Client: The target is a bacterial NUDIX hydrolase: MSSESAFCPSCDGQIPPWRVTADAIVELRDKHGSNLGIVLIERLNPPPGWAIPGGFLDPGEDLEDCARREALEETGLSVELSGLLGVYSAPGRDPRGLTVTAVYVATATGEPVAMDDAKSVMIVDPAKPPTPMAFDHDLILEHYRSWKRGQRDLGDLVGAKSAP

My starting minibinder is: GKYYEDDDGEVRPSDELFKEYLLNMIPTSLKRNGEKSYSLDEAVKLYKPYFDSEAELKRRLREVFKEYGLELV

Co-folded model of the target and the binder:
Amino acid sequence: MSSESAFCPSCDGQIPPWRVTADAIVELRDKHGSNLGIVLIERLNPPPGWAIPGGFLDPGEDLEDCARREALEETGLSVELSGLLGVYSAPGRDPRGLTVTAVYVATATGEPVAMDDAKSVMIVDPAKPPTPMAFDHDLILEHYRSWKRGQRDLGDLVGAKSAP
Amino acid sequence: GKYYEDDDGEVRPSDELFKEYLLNMIPTSLKRNGEKSYSLDEAVKLYKPYFDSEAELKRRLREVFKEYGLELV
């Protein structure tokens, strides 16, 4: 049996396939539009810790659909994406293997409920994230805070809804 | 290499690579947040299922925290 998960006959590859995920930093709003904080989930599966809702891209969807689907599955919230915060691909960011993630900012209303692969859910002040954050999500939240302070811009959405 | 495919076809890091990731998880978060200490008991509670023994886990946690200049309390 081959020890490789992704096999390229021409390169005789020992390189595992990269997997792609999408995450959504969900800003929760009350009925008056006031920001209640961001929604984080406590991971049920390894690695343990707190995380931005998200998960692996499935066949047949794009990254924006993936981010919406994962937020709904893990928190029960139907989110509206605001834009792309960034793409994160640092080696070793994901202990499960080689991953690249697209991280979006999103908004939602309602009450989050831990579902699916989330052990629990929490509304947090993004200036005081819980310890530990899984993956490189502490860095991602630092970049989110920079955006909130006007020090970064969001990238445009590119799905079917991105053009006016 | 550092990755292998298990019997179910899932790509996984080596056991040691995964343990190294876990040991650095809390220190990395603390440094990013400007914090200097973390509870040893809480760290052990969080990671115990992934290590061969609690004694091994405590020893490695103390070593990594010392390398980062952080305290286990």
């Amino acid at each position: 049996m081959s020890s490789e998960s992704a096999f390229c006959p021409s390169c005789d590859g020992q390189i595992p396939p990269w997997r792609v995920t999408a995450d959504a930093i969900v800003e929760l709003r009350d009925k008056h539009g006031s920001n209640l904080g961001i929604v984080l989930i406590e991971r049920l599966n390894p690695p343990p810790g707190w995380a931005i809702p998200g998960g692996f891209l499935d066949p047949g969807e794009d990254l924006e659909d993936c981010a919406r689907r994962e937020a709904l599955e893990e928190t029960g919230l139907s989110v509206e994406l605001s834009g792309l915060l960034g793409v994160y691909s640092a080696p070793g960011r994901d202990p499960r293997g080689l991953t690249v993630t697209a991280v979006y900012v999103a908004t939602a209303t309602g009450e989050p409920v831990a579902m699916d692969d989330a052990k629990s859910v929490m509304i947090v002040d993004p200036a005081k994230p819980p310890t530990p954050m899984a993956f490189d999500h502490d860095l991602i939240l630092e970049h989110y805070r920079s955006w909130k302070r006007g020090q970064r811009d969001l990238g445009d959405l590119v799905g079917a809804k991105s053009a006016p | 290499g550092k990755y292998y495919e298990d019997d179910d076809g899932e790509v996984r890091p080596s056991d040691e690579l995964f343990k190294e990731y876990l040991l650095n998880m809390i220190p990395t978060s603390l440094k990013r947040n400007g914090e200097k200490s973390y509870s040893l008991d809480e760290a052990v509670k969080l990671y115990k299922p992934y290590f061969d023994s609690e004694a091994e886990l405590k020893r490695r946690l103390r070593e990594v925290f010392k390398e980062y200049g952080l305290e286990l309390v």

Consultant: All structures and binding outcomes here are computed predictions, with no experiment behind them.

Client: Binder R32, in helix 1, packs against target D138 and L139 and forms salt bridges with D138 and E142. Binder S39, in strand 3, has no lasting contact. What does R32->Y/S39->D do to the strength of the complex?

Consultant: It is predicted to strengthen it, so this mutant becomes the reference. Y32 lies against target D138, L139 and E142, while D39 stays clear. Binder S29 gains a hydrogen bond to target D138, and binder E35 loses one to target T131. A broad ring may suit this helical surface better than a flexible charge, but the substitutions share the credit.

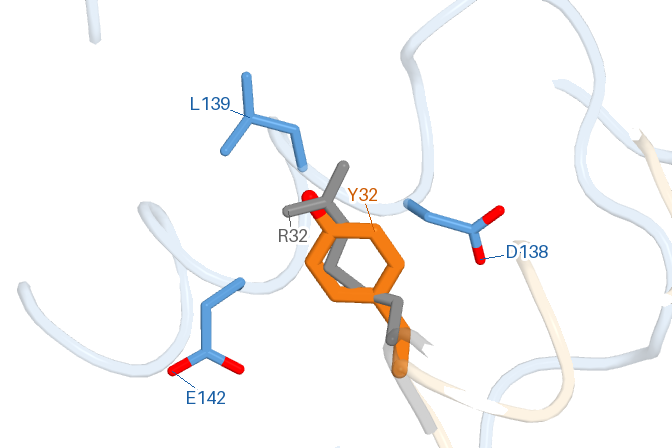
R32->Y beside target D138, L139 and E142, with the old side chain gray, the new one orange and the target's residues blue. Dashes in these pictures mark polar contacts in a single prediction; the text follows the consensus of the predictions, so the two can differ.

Client: Binder E10, in strand 2, forms a salt bridge with target R19. Can the E10->L mutant out-bind the reference?

Consultant: No, it ties in the prediction, and the reference stays. L10 makes no regular contact, so that salt bridge appears dispensable.

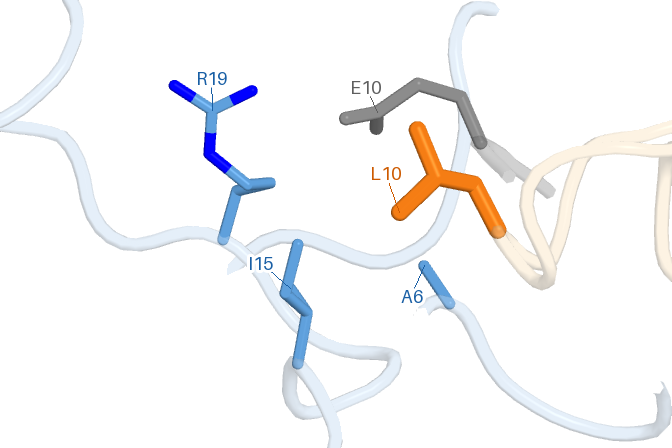
E10->L with target A6, I15 and R19.

Client: Binder Y32 covers target D138, L139 and E142. Its neighbour N33 rests on target P129 and hydrogen-bonds to that residue's backbone and to T131. Assess whether Y32->V/N33->M is likely to gain or lose affinity.

Consultant: It is predicted to lose a great deal, and no reliable binding arrangement emerges. Valine lacks the ring's reach and methionine cannot replace the amide's hydrogen bonds, so either could be responsible.

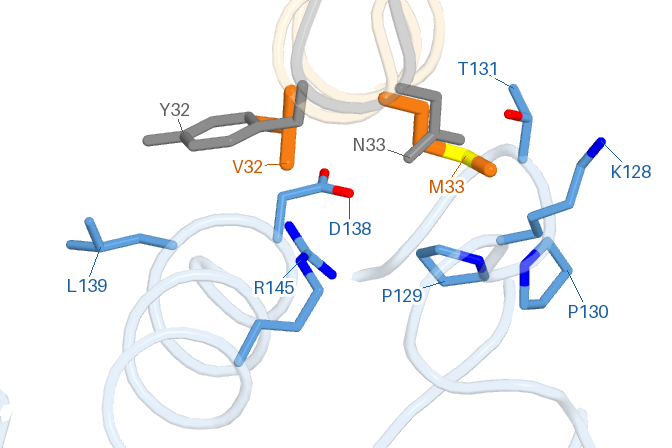
Y32->V/N33->M, overlaid on the reference's pose, near target P129, T131, D138 and L139.

Client: Take binder E10, paired with target R19, and Y32, on the target helix. Would E10->I/Y32->R be a stronger or a weaker candidate?

Consultant: Weaker, the modelling suggests. I10 only grazes target R19. R32 restores the salt bridges to target D138 and E142, and binder E35 regains target T131, but binder S29 and N33 lose their hydrogen bonds to target D138 and the P129 backbone. Since E10->L is neutral, the arginine is the likelier cause.

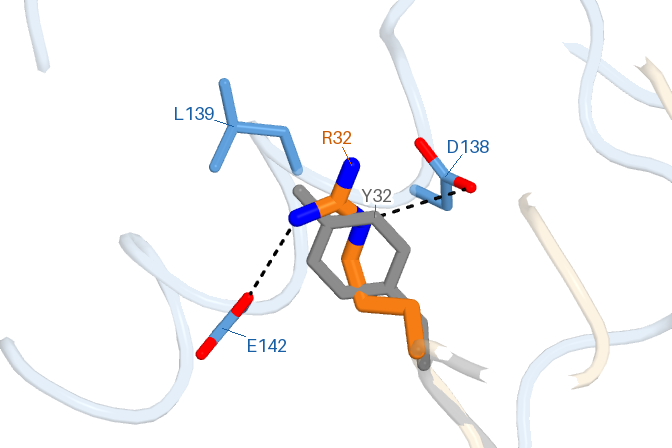
Y32->R with target D138, L139 and E142.

Client: Binder S29, in helix 1, nestles against target T131 and P132, hydrogen-bonding to the M133 backbone and D138. Does S29->W weaken or strengthen the grip?

Consultant: It weakens the predicted grip severely, leaving no trustworthy placement of the binder. The bulky indole probably cannot fit where serine's small hydroxyl bonds to the target.

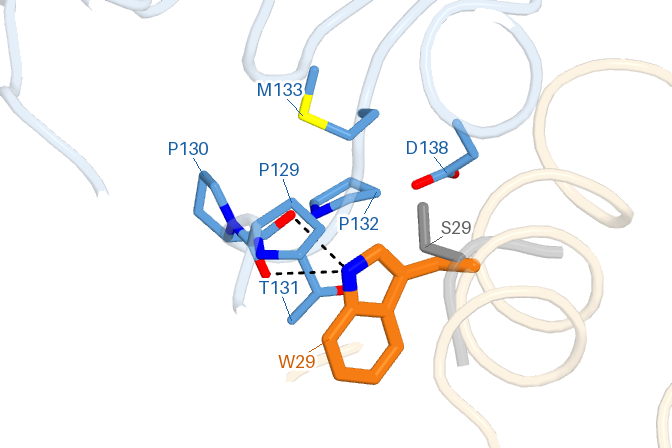
S29->W among target P129, P130, T131, P132, M133 and D138.

Client: Binder R12, in strand 2, just brushes target R96. What does R12->W do to the complex?

Consultant: It strengthens it in the model, making this mutant the reference. W12 has no persistent contact, though binder F18 now reaches target P47 and binder E10 loses its salt bridge to target R19. The contacts offer no clear explanation.

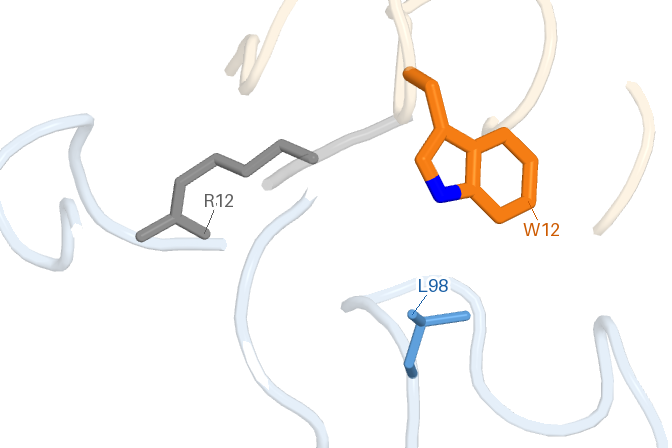
R12->W near target L98, with the old binder overlaid on the new pose.

Client: Binder L46, in helix 2, touches target P48 and P132, while Y32 lies on target D138, L139 and E142. Can Y32->R/L46->V out-bind the reference?

Consultant: No, it is predicted to fall far short. R32 keeps only target D138, with a salt bridge, and the shorter V46 keeps only P48. Binder S29 also loses its bond to target D138. Thinner packing at both sites may contribute.

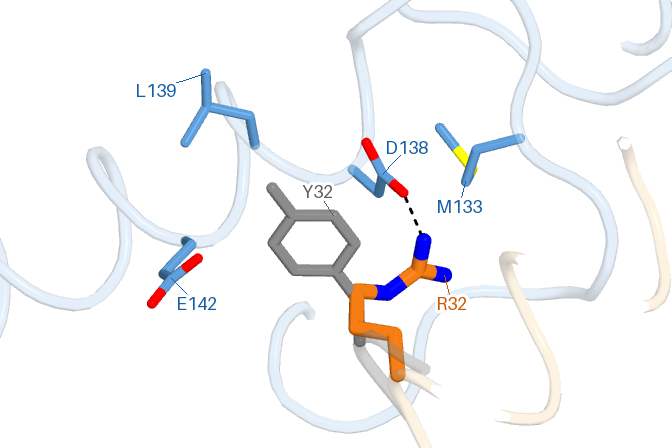
Y32->R with target M133, D138, L139 and E142.

Client: Binder L17, in helix 1, has no regular target contact, unlike Y32 on the target helix. Is L17->D/Y32->R likely to gain or lose affinity?

Consultant: A large loss is expected. The binder moves, D17 stays off the target, and R32 packs and pairs with target D138 alone. Binder N33 no longer rests on target P129. Aspartate might unsettle helix 1, but its effect cannot be separated from losing the ring.

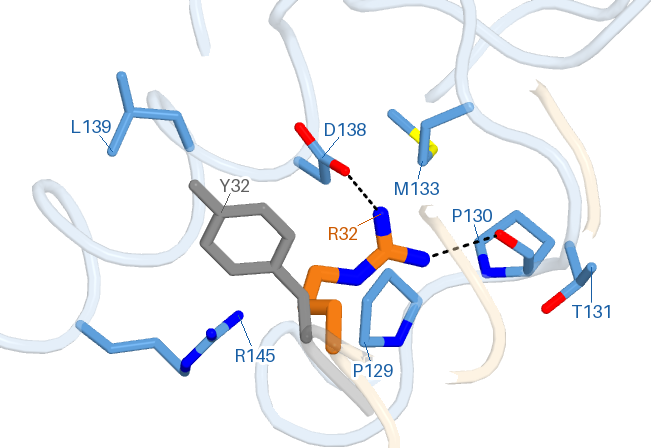
Y32->R near target P129, T131, D138 and L139.

Client: Binder I26, in helix 1, and S29 both touch target T131 and P132, with S29 also bonding to M133 and D138. Would I26->L/S29->N be a stronger or a weaker candidate?

Consultant: Much weaker, by prediction. N29 bonds to the target M133 backbone and D138, even using its own backbone, but neither new residue packs against T131. The binder repositions, and its N33 loses the bond to the target P129 backbone. As with tryptophan, extra size at position 29 may disturb a close fit, though L26 could share the blame.

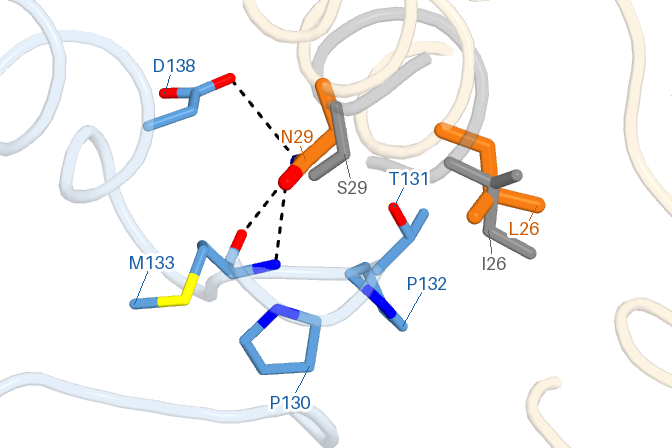
I26->L/S29->N with target P130, T131, P132, M133 and D138.

Client: Binder Y4, in strand 1, makes no sustained contact. Does Y4->Q weaken or strengthen the grip?

Consultant: Neither, the modelled grip is essentially unchanged, so the reference stays. The pose adjusts, but Q4 also stays off the target, which probably explains the tolerance.

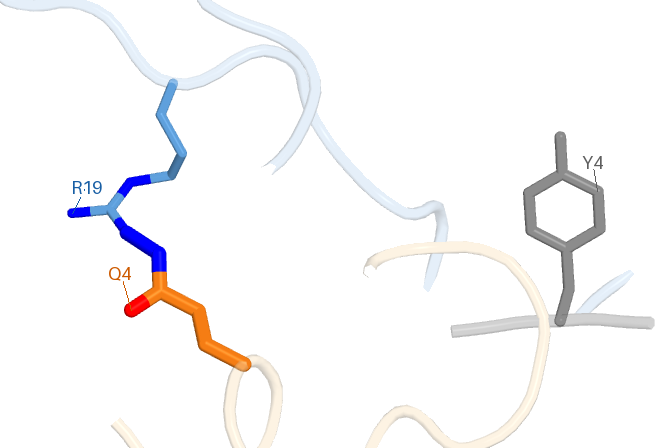
Y4->Q near target R19, with the old binder overlaid on the new pose.

Client: In binder helix 1, F18 sits against target P47 and P95, and M25 against P132 and A134. What does F18->Y/M25->I do to the complex?

Consultant: It greatly weakens the predicted complex. Y18 keeps both prolines, but I25 merely skims target P132 through F135. Binder Y21 picks up target F135, while binder I26 loses target T131. Short, branched isoleucine probably cannot reach as methionine does, although the added hydroxyl at position 18 may also matter.

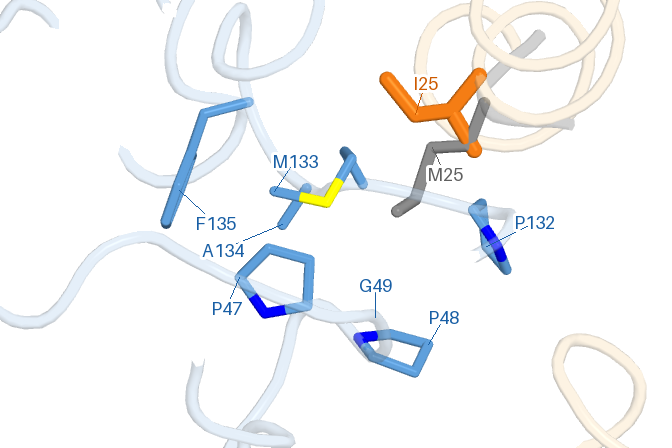
M25->I near target P132, M133, A134 and F135.

Client: Again at binder M25, against target P132 and A134, can M25->W out-bind the reference?

Consultant: No, it falls well short in the prediction. W25 touches target P47, P95, A134 and F135 but leaves P132, and the binder shifts. Binder Y21 trades target P47 and its F135 backbone bond for packing and a backbone bond at G92, while binder Y3 reaches target G97. The indole seems to displace Y21, suggesting this site prefers a slim, flexible chain.

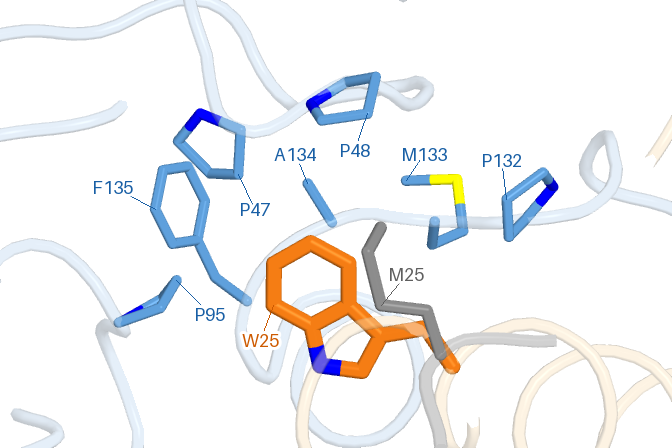
M25->W among target P47, P95, P132, A134 and F135.

Client: Binder E5, in strand 1, has only a glancing contact with target Q14. Is E5->Q likely to gain or lose affinity?

Consultant: Likely neither; predicted affinity holds, and the reference stays. Q5 has no settled contact. In a shifted pose, binder D8 hydrogen-bonds to target N45 and binder W12 meets target P46 and P47, while binder F18 leaves target P47 and P95. These changes may offset each other.

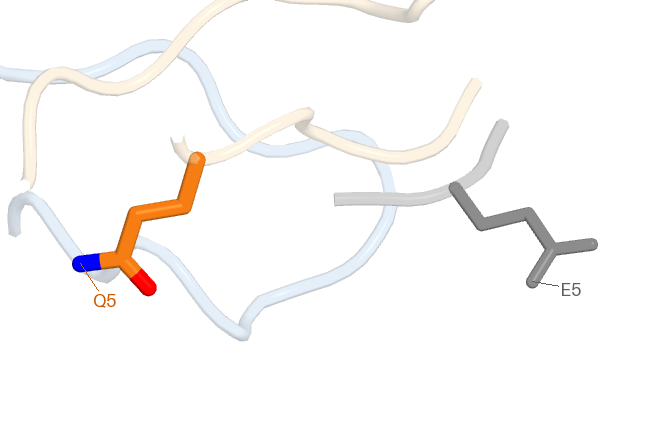
E5->Q, with the old binder overlaid on the new pose and no target residue near enough to draw.

Client: Binder T28, in helix 1, lightly touches target D138. Would T28->R be a stronger or a weaker candidate?

Consultant: Weaker, according to the model. R28 forms a salt bridge with target D138 and a hydrogen bond to the F135 backbone, but the binder moves and its S29 loses the bond to target D138. Arginine may compete with serine for that carboxylate.

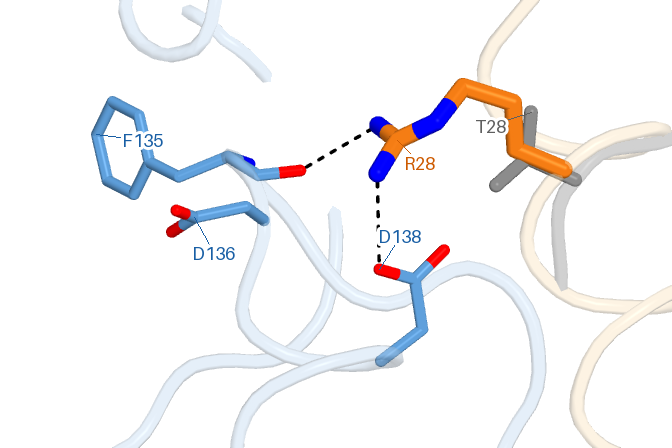
T28->R with target F135, D136 and D138.

Client: Binder E5 grazes target Q14, and binder L30, in helix 1, leans on target T131. Does E5->D/L30->R weaken or strengthen the grip?

Consultant: It sharply weakens the predicted grip, and no credible pose is found. Since position 5 tolerates glutamine, replacing the hydrophobic leucine with a charge is the likelier cause, though it is not tested alone.

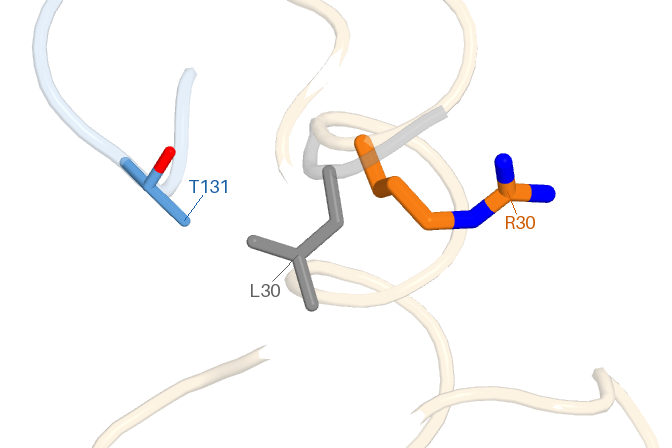
L30->R beside target T131.

Client: Binder L22, in helix 1, touches target P48, and Y32 spans target D138, L139 and E142. What does L22->F/Y32->K do to the complex?

Consultant: The computed complex is much weaker. F22 touches target P47 as well as P48, but the binder shifts, its F18 loses target P47, and K32 contacts only target D138. Crowding at the prolines and loss of the ring are both plausible causes.

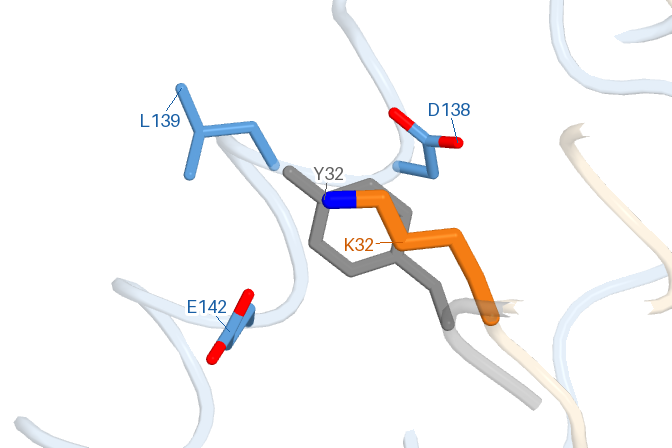
Y32->K with target D138, L139 and E142.

Client: Neither binder W12 nor S14, in the loop after strand 2, holds a steady contact. Can W12->R/S14->V out-bind the reference?

Consultant: Yes, it is predicted to, and it becomes the reference. R12 hydrogen-bonds to the target R96 backbone, while V14 stays off the target. In the new pose, binder Y4 meets target P46, binder D7 forms a salt bridge with target R43 and a hydrogen bond to N45, and binder F18 leaves target P47. With R12 restored, only V14 distinguishes this mutant from the earlier R32->Y/S39->D reference, so valine seems to help indirectly, perhaps by reshaping the loop.

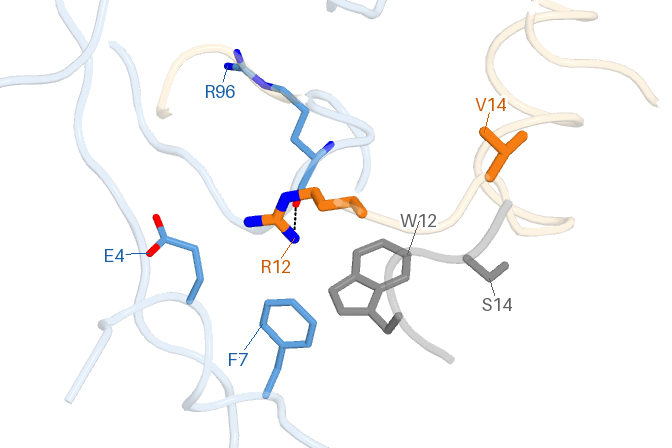
W12->R/S14->V with target E4, F7 and R96, with the old binder overlaid on the new pose.

Client: Which design is best overall?

Consultant: That one, which carries S14->V/R32->Y/S39->D. It has a confidently modelled interface and is predicted to bind far better than the start: GKYYEDDDGEVRPVDELFKEYLLNMIPTSLKYNGEKSYDLDEAVKLYKPYFDSEAELKRRLREVFKEYGLELV

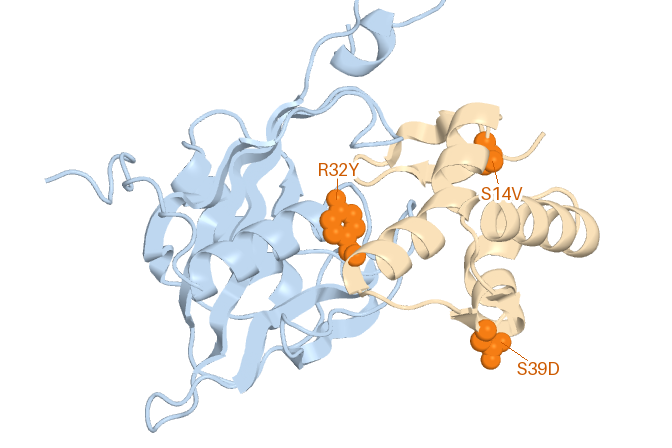
The whole final complex, with the target pale blue, the binder pale orange and side chains that differ from the start as orange spheres.

Client: What does this target want from a binder?

Consultant: The predictions favor close, mostly uncharged packing on its proline-rich loops. Binder F18, Y21, L22, L46, Y47 and Y50 supply rings and aliphatic chains to target P46, P47, P48 and P95, with Y21 also bonding to the F135 backbone. Slender binder M25 fits against target P132 and A134, beside I26 on T131 and P132.

They also favor small serine at binder position 29, bonding to target M133 and D138, an amide at 33 for target P129 and T131, and tyrosine at 32 across target D138, L139 and E142. At the edge, binder D7 and D8 pair with target arginines, while positions 4, 5 and 10 tolerate the single substitutions tried.

The predictions argue against enlarging position 29, putting branched or bulky residues at 25, or placing positive charges at 28, 32 and possibly 30, although several of these warnings rest on paired substitutions. Even beside acidic target residues, a new salt bridge tends not to make up for disturbed packing and hydrogen bonds.